Side-chain replacements in a minibinder against a DUF4307 domain-containing protein

The target is a DUF4307 domain-containing protein from Arthrobacter.

Target sequence: MVATGVFSIFAGTPEVSSKDVGFSIDGPAVARVDYEVTKDPGATAQCAVQVLNQSYAIVGWTVVTIPPTNSQSVDGGTSSHSTTVRTESQGVSGGINACWILEES

Starting binder sequence: PSPEEFFRKYAPYLRELKEAFRNGEEAMREFLRRYGPMEAVQEMFREMQENNYYYYIFYYLFHN

Computed backbone of the complex, before any changes:
């Protein structure tokens, strides 16, 4: 009766997470994506920001670095960001594809 | 670094990135989960950001 069930149900807590807040399609070649990133305040993360077209194809994409947060910013672990993404063609939505923690070098 | 040097240095990862772009959002997420933690890929992204290579790479992928 060991903890095997815990392993199966508990997928693990991600070291970084994001929440899409909104986006703005500012023209045929530019969009802005607004999001929140939650991580350990001292950690550095990268996030892939994407803009999709009506067919769900990626038409804009960039990776941003989320630096350690100042403890006085918001709530010590969650920070708000806004990223402008250039697109190859008309976008219709924007959001975060994924985020991950960087190891310090 | 020149774009040619960049492509040569990171060719294996750029090929996988091209496949991810071709296969859409979910494939991109899988690529990032698999390769994002790797030191070499983190450096690749940093160089892309510093040299503004994202547009250059994106343009290449859509025309090849």
């Amino acid at each position: 009766m060991v903890a095997t069930g815990v392993f199966s149900i508990f997928a693990g807590t991600p070291e970084v997470s994001s929440k899409d807040v909104g986006f703005s399609i500012d023209g045929p070649a530019v969009a802005r994506v607004d999001y929140e990133v939650t991580k350990d305040p001292g950690a550095t993360a990268q996030c892939a920001v994407q803009v999709l077209n009506q067919s769900y194809a990626i038409v804009g994409w960039t990776v941003v670095t989320i630096p350690p947060t100042n403890s006085q910013s918001v709530d010590g672990g969650t920070s708000s960001h806004s990223t402008t993404v250039r697109t190859e063609s008309q976008g219709v939505s924007g959001g975060i594809n994924a985020c991950w923690i960087l190891e310090e070098s | 670094p020149s774009p040619e040097e960049f492509f040569r240095k990171y060719a294996p990862y750029l090929r996988e990135l091209k496949e991810a772009f071709r296969n859409g959002e979910e494939a991109m997420r899988e690529f990032l989960r698999r390769y994002g933690p790797m030191e070499a890929v983190q450096e690749m992204f940093r160089e892309m950001q510093e040299n503004n290579y994202y547009y250059y790479i994106f343009y290449y992928l859509f025309h090849n």

None of these binders has been made or assayed, so every structure and binding effect described here is a prediction.

The first step makes the replacement F45Y in binder helix 3, where Phe45 rests against the target's Trp61, Val63 and Trp100. In the F45Y variant, the predicted interaction with the target is greatly weakened. No reliable bound arrangement emerges, perhaps because the added hydroxyl finds neither room nor a polar partner among these hydrophobic side chains. The starting design remains the parent, the best design so far and the one on which the next replacement is made.

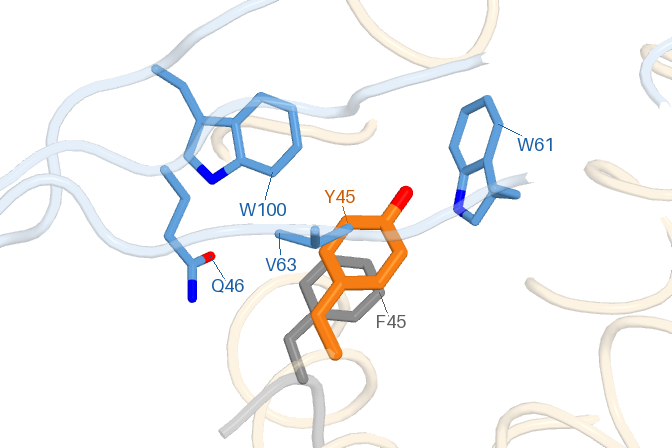
F45Y beside target Gln46, Trp61, Val63 and Trp100, with the old side chain in gray, the new one in orange and target residues in blue. Here and below, any dashes link polar atoms that lie close in one sampled model; the text goes by what most predictions agree on, which may be fewer bonds.

Next comes F58M in helix 4. The binder's Phe58 lies across the target's Ile58, Val59, Gly60, Trp61 and Glu88. The expected effect of F58M is that binding gets neither stronger nor weaker. Methionine only grazes Trp61 and Glu88, while binder Tyr54 trades target Trp61 and Val63 for Arg86, and binder Phe62 reaches target Val59. This helix seems able to rearrange its contacts at little cost. The parent is unchanged.

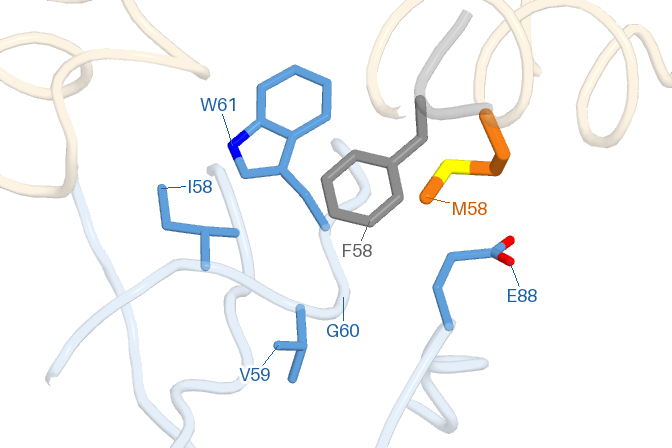
F58M beside target Ile58, Val59, Gly60, Trp61 and Glu88.

The replacement L32Y alters helix 2, where Leu32 touches the target's Ala98 and Trp100. The L32Y variant is predicted to bind more strongly than the parent. Tyrosine keeps both contacts, adds target Ala48 and Asn97, and hydrogen-bonds to target Trp61. Elsewhere, binder Gln42 gains a backbone hydrogen bond with target Gln46 and binder Met48 meets Trp61, although binder Met28 loses some packing. The larger ring probably covers more of the target's strands while bringing its hydroxyl to a partner. L32Y is carried forward.

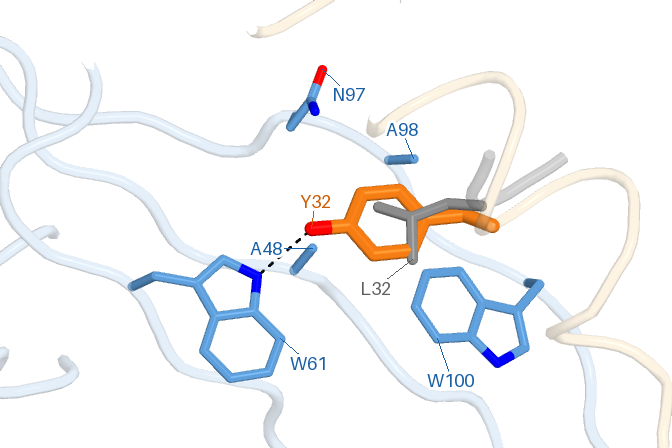
L32Y among target Ala48, Trp61, Asn97, Ala98 and Trp100.

The following step combines E25L, Q49M and F58H. In the parent, Glu25 hydrogen-bonds to target Gln50 and, through its backbone, to Asn97. Binder Gln49 touches target Val64 and hydrogen-bonds to Thr65, and binder Phe58 now lies against target Arg86, Thr87 and Glu88. For binding to the target, the combination is predicted to be inconsequential. Leu25 settles against target Leu52 and Ile58, Met49 only brushes target Thr62 and Val63, and His58 retains Glu88. New hydrophobic contact may offset the lost hydrogen bonds, but the effects cannot be separated. None of the three is kept.

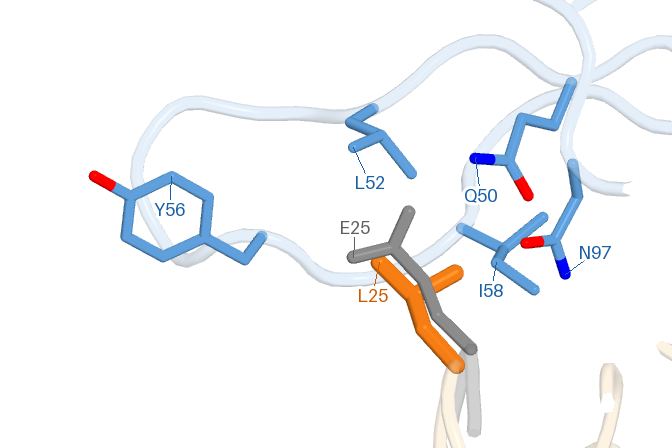
E25L near target Gln50, Leu52, Tyr56, Ile58 and Asn97.

E25W, R29S and Y32I all fall in helix 2. Binder Glu25 engages target Gln50 and Asn97, binder Arg29 hydrogen-bonds to both the side chain and backbone of Asn97, and binder Tyr32 spans target Ala48, Trp61, Asn97, Ala98 and Trp100. All told, this variant is expected to bind much more weakly. It cannot be placed on the target with confidence and is dropped. Disturbing several partners of Asn97 together is a plausible cause, though no single replacement can be blamed.

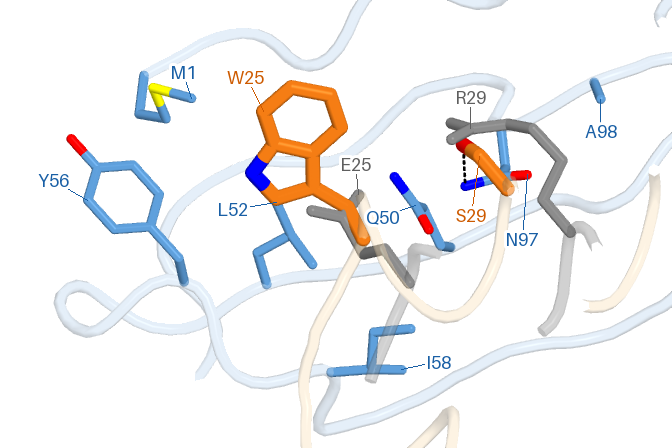
E25W and R29S with target residues including Gln50, Leu52, Tyr56, Ile58, Asn97 and Ala98.

With F45V, the change is to Phe45, which in the current parent contacts target Gln46, Trp61, Val63 and Trp100. In the F45V variant, the modelled interaction is far weaker. The binding geometry becomes uncertain, and the parent stays. Valine is probably too short to fill the space between the tryptophans. Taken with the tyrosine result, this suggests a site sensitive to both size and polarity.

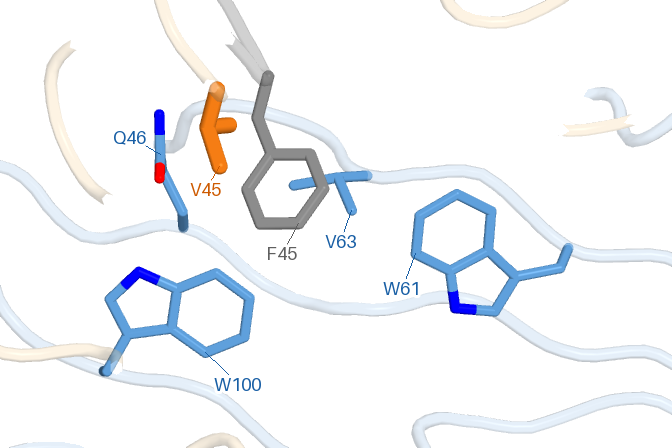
F45V facing target Gln46, Trp61, Val63 and Trp100.

E25P replaces the glutamate near the start of helix 2, whose side chain hydrogen-bonds to target Gln50. The predicted effect of E25P is stronger binding. Proline nestles against target Leu52, Tyr56 and Ile58 and preserves the backbone hydrogen bond with Asn97, while binder Gln49 shifts a hydrogen bond from the backbone of target Thr65 to that of Val63. Proline is generally well tolerated in a helix's first turn, and its nonpolar ring appears to suit this patch. Leucine reaches part of the same patch, but its accompanying replacements may mask any benefit. E25P joins L32Y in the parent.

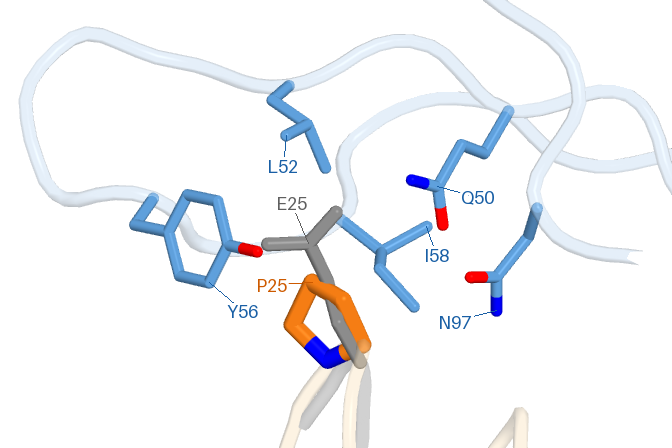
E25P beside target Gln50, Leu52, Tyr56, Ile58 and Asn97.

F58M is now made in this newer parent, where Phe58 leans on target Arg86, Thr87 and Glu88. The F58M variant is expected to show binding on par with the parent. Methionine turns to target Trp61, while binder Tyr54 moves its hydrogen bond from the backbone of Trp61 to that of Arg86. The two binder residues roughly exchange partners, which may explain the even result. The parent keeps Phe58.

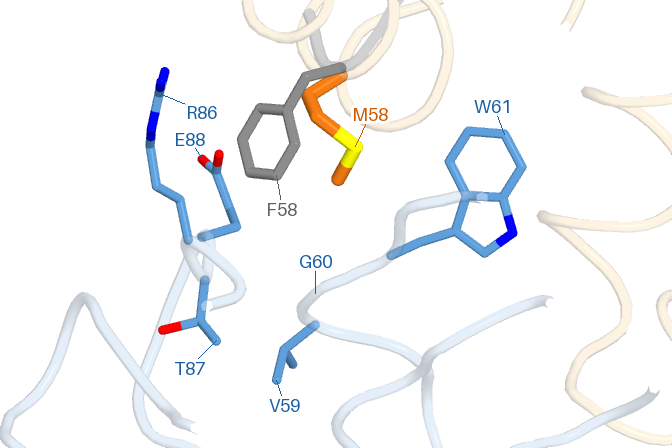
F58M with target Val59, Gly60, Trp61, Arg86, Thr87 and Glu88.

The next step applies F45Y to the same parent, whose Phe45 still sits among target Gln46, Trp61, Val63 and Trp100. For predicted binding, F45Y is very harmful. Once again there is no dependable model of the complex, so the gains in helix 2 apparently do not compensate for a hydroxyl here. Phe45 stays.

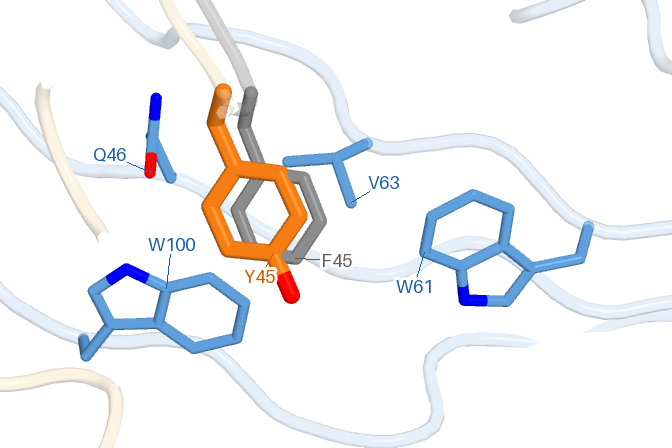
F45Y surrounded by target Gln46, Trp61, Val63 and Trp100.

Y54Q changes helix 4, where Tyr54 touches target Thr62 and hydrogen-bonds to the backbone of target Trp61. All told, the Y54Q variant is computed to bind about as well as the parent. Glutamine makes only glancing contact with Thr62, and binder Phe21 loses Trp61, but binder Phe58 picks up target Val59 and Gly60. The tyrosine ring seems dispensable, perhaps because its neighbours adjust. The replacement is not adopted at this step.

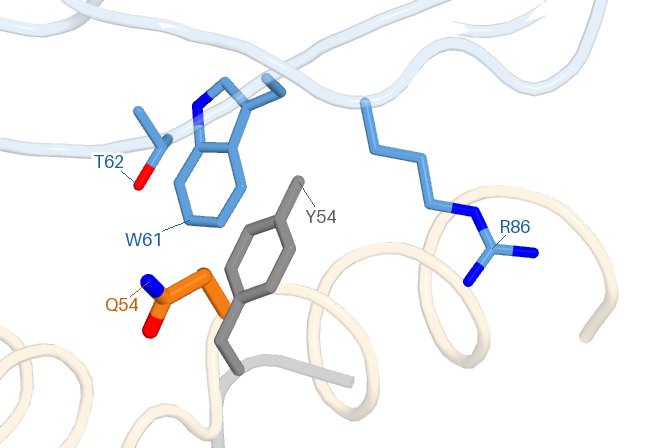
Y54Q near target Trp61, Thr62 and Arg86.

F21I, R33M and L61Y are then made together. Phe21 in helix 1 contacts target Ile58 and Trp61, Arg33 in helix 2 has no lasting target contact, and Leu61 in helix 4 also meets Trp61. In this variant, the predicted interaction is greatly weakened. Ile21 only skims Ile58, and neither Met33 nor Tyr61 holds a steady contact. Binder Gly36 and Gln42 also lose their backbone hydrogen bonds with target Trp100 and Gln46, respectively. Reduced cover around Trp61 is a likely contributor, though the share of each replacement is unknown. All three are discarded.

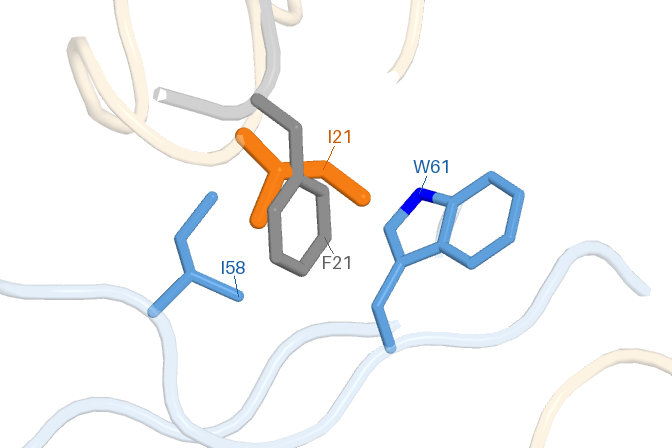
F21I next to target Ile58 and Trp61.

Another step brings together E26H, R29I and F58I. Binder Glu26 lightly touches target Tyr56, binder Arg29 lies against and hydrogen-bonds to target Asn97, and binder Phe58 contacts target Arg86, Thr87 and Glu88. The expected effect is that binding gets much weaker. No trustworthy complex results, and the parent stands. Isoleucine cannot supply arginine's side-chain hydrogen bonds, and both variants lacking Arg29 fare badly, but each carries other changes that could be responsible.

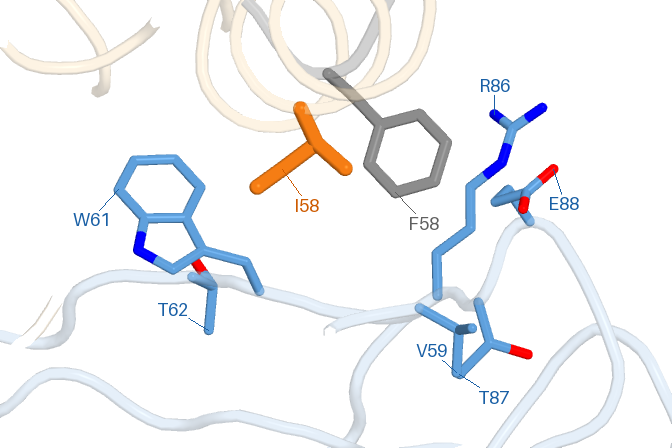
F58I, with the variant laid onto the parent's pose, near target Val59, Trp61, Thr62, Arg86, Thr87 and Glu88.

Q42E concerns helix 3. Gln42 touches target Gln46 and Leu102, bonds through its own backbone to Gln46, and hydrogen-bonds to the backbone of target Ile101. The Q42E variant is predicted to bind far more weakly than the parent. Its position on the target is unresolved, and it is set aside. Glutamate has nearly the shape of glutamine, but its side chain cannot donate a hydrogen bond to a backbone carbonyl. That loss, along with a negative charge near target Glu103, could account for the result.

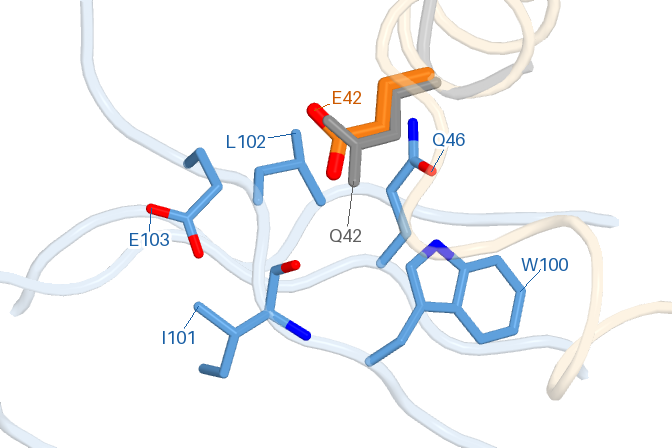
Q42E, with the variant superimposed on the parent's pose, near target Gln46, Trp100, Ile101, Leu102 and Glu103.

P25R, Y54Q and F58M form the next combination. Binder Pro25 contacts target Leu52, Tyr56, Ile58 and Asn97, binder Tyr54 engages target Trp61 and Thr62, and binder Phe58 rests on target Arg86, Thr87 and Glu88. For binding to the target, this set is predicted to be beneficial. Arg25 lies along target Gln50, Leu52 and Ile58, keeps the backbone bond with Asn97 and adds a hydrogen bond to the backbone of Tyr56. Gln54 and Met58 make only faint contacts. Arginine's long stem may serve as a hydrophobic surface while its tip finds a polar partner. Since Y54Q and F58M are each neutral alone, P25R is a plausible source of the gain, but it is never tested separately and the replacements may cooperate. All three pass into the parent.

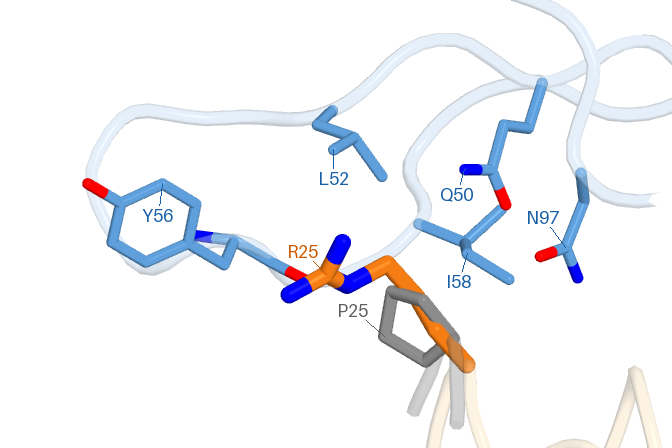
P25R alongside target Gln50, Leu52, Tyr56, Ile58 and Asn97.

Q49P replaces the helix 3 glutamine that touches target Val64 and hydrogen-bonds to the side chain and backbone of target Thr65. All told, the Q49P variant is expected to bind much more weakly. It yields no convincing bound structure and is not kept. Methionine is tolerated here in an earlier combination, so lost hydrogen bonds are probably not the whole explanation. Proline lacks a backbone amide hydrogen and likely distorts the helix at this position, well past its first turn.

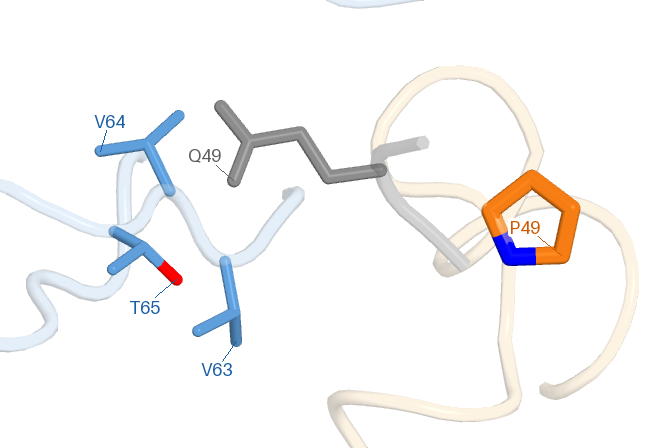
Q49P opposite target Val63, Val64 and Thr65.

M48I changes the neighbouring binder residue, Met48, which rests on target Trp61 and Val63. In the M48I variant, the predicted interaction is strengthened. Ile48 has no persistent target contact, so its own contacts do not explain the gain. Elsewhere, binder Phe21 regains Trp61, binder Arg25 lies against target Tyr56, and binder Gln54 hydrogen-bonds to the backbone of Trp61, while binder Gln49 gives up target Val64 and the backbone of Thr65. Isoleucine may act indirectly by altering how the helices sit together. M48I is retained.

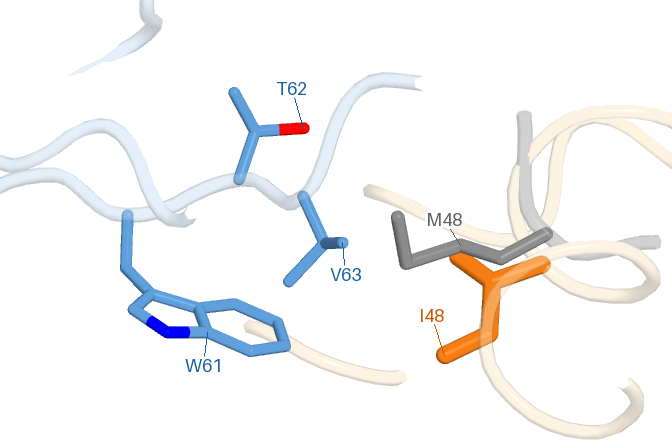
M48I near target Trp61, Thr62 and Val63.

The best design overall carries E25R, L32Y, M48I, Y54Q and F58M relative to the start. It is predicted to bind far better than the starting binder, and its interface is modelled with confidence.

Final binder sequence: PSPEEFFRKYAPYLRELKEAFRNGREAMREFYRRYGPMEAVQEMFREIQENNYQYYIMYYLFHN

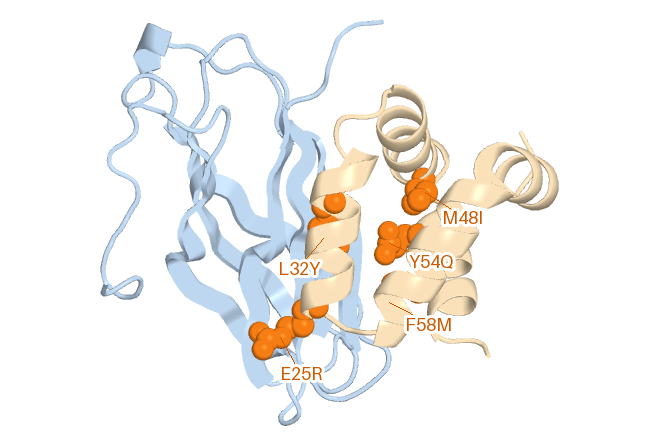
The whole final complex, with the target in pale blue, the binder in pale orange and side chains that differ from the start as orange spheres.

The predictions favor a binder that surrounds the target's Trp61 with hydrophobic side chains, supplied here by Leu17, Phe21, Met28, Phe45, Ile57, Met58 and Leu61. They favor phenylalanine at binder position 45, against target Trp61 and Trp100, and tyrosine at position 32, where the ring adds packing and the hydroxyl has a partner. Position 25 does well with nonpolar surface for target Leu52, Tyr56 and Ile58, from proline or from arginine's stem. Around this core, the best design keeps hydrogen bonds from binder Arg29 to target Asn97, from binder Gln42 to the backbone of target Ile101, and from binder Gln49 to target Thr65.

Binder positions 54 and 58 are more permissive and need not be aromatic, and isoleucine is preferred to methionine at 48 despite making no steady target contact. The predictions argue against tyrosine or valine at 45, glutamate at 42 and proline at 49. On the less direct evidence of combined replacements, they also discourage removing Arg29 or thinning the hydrophobic cover on the target's Trp61.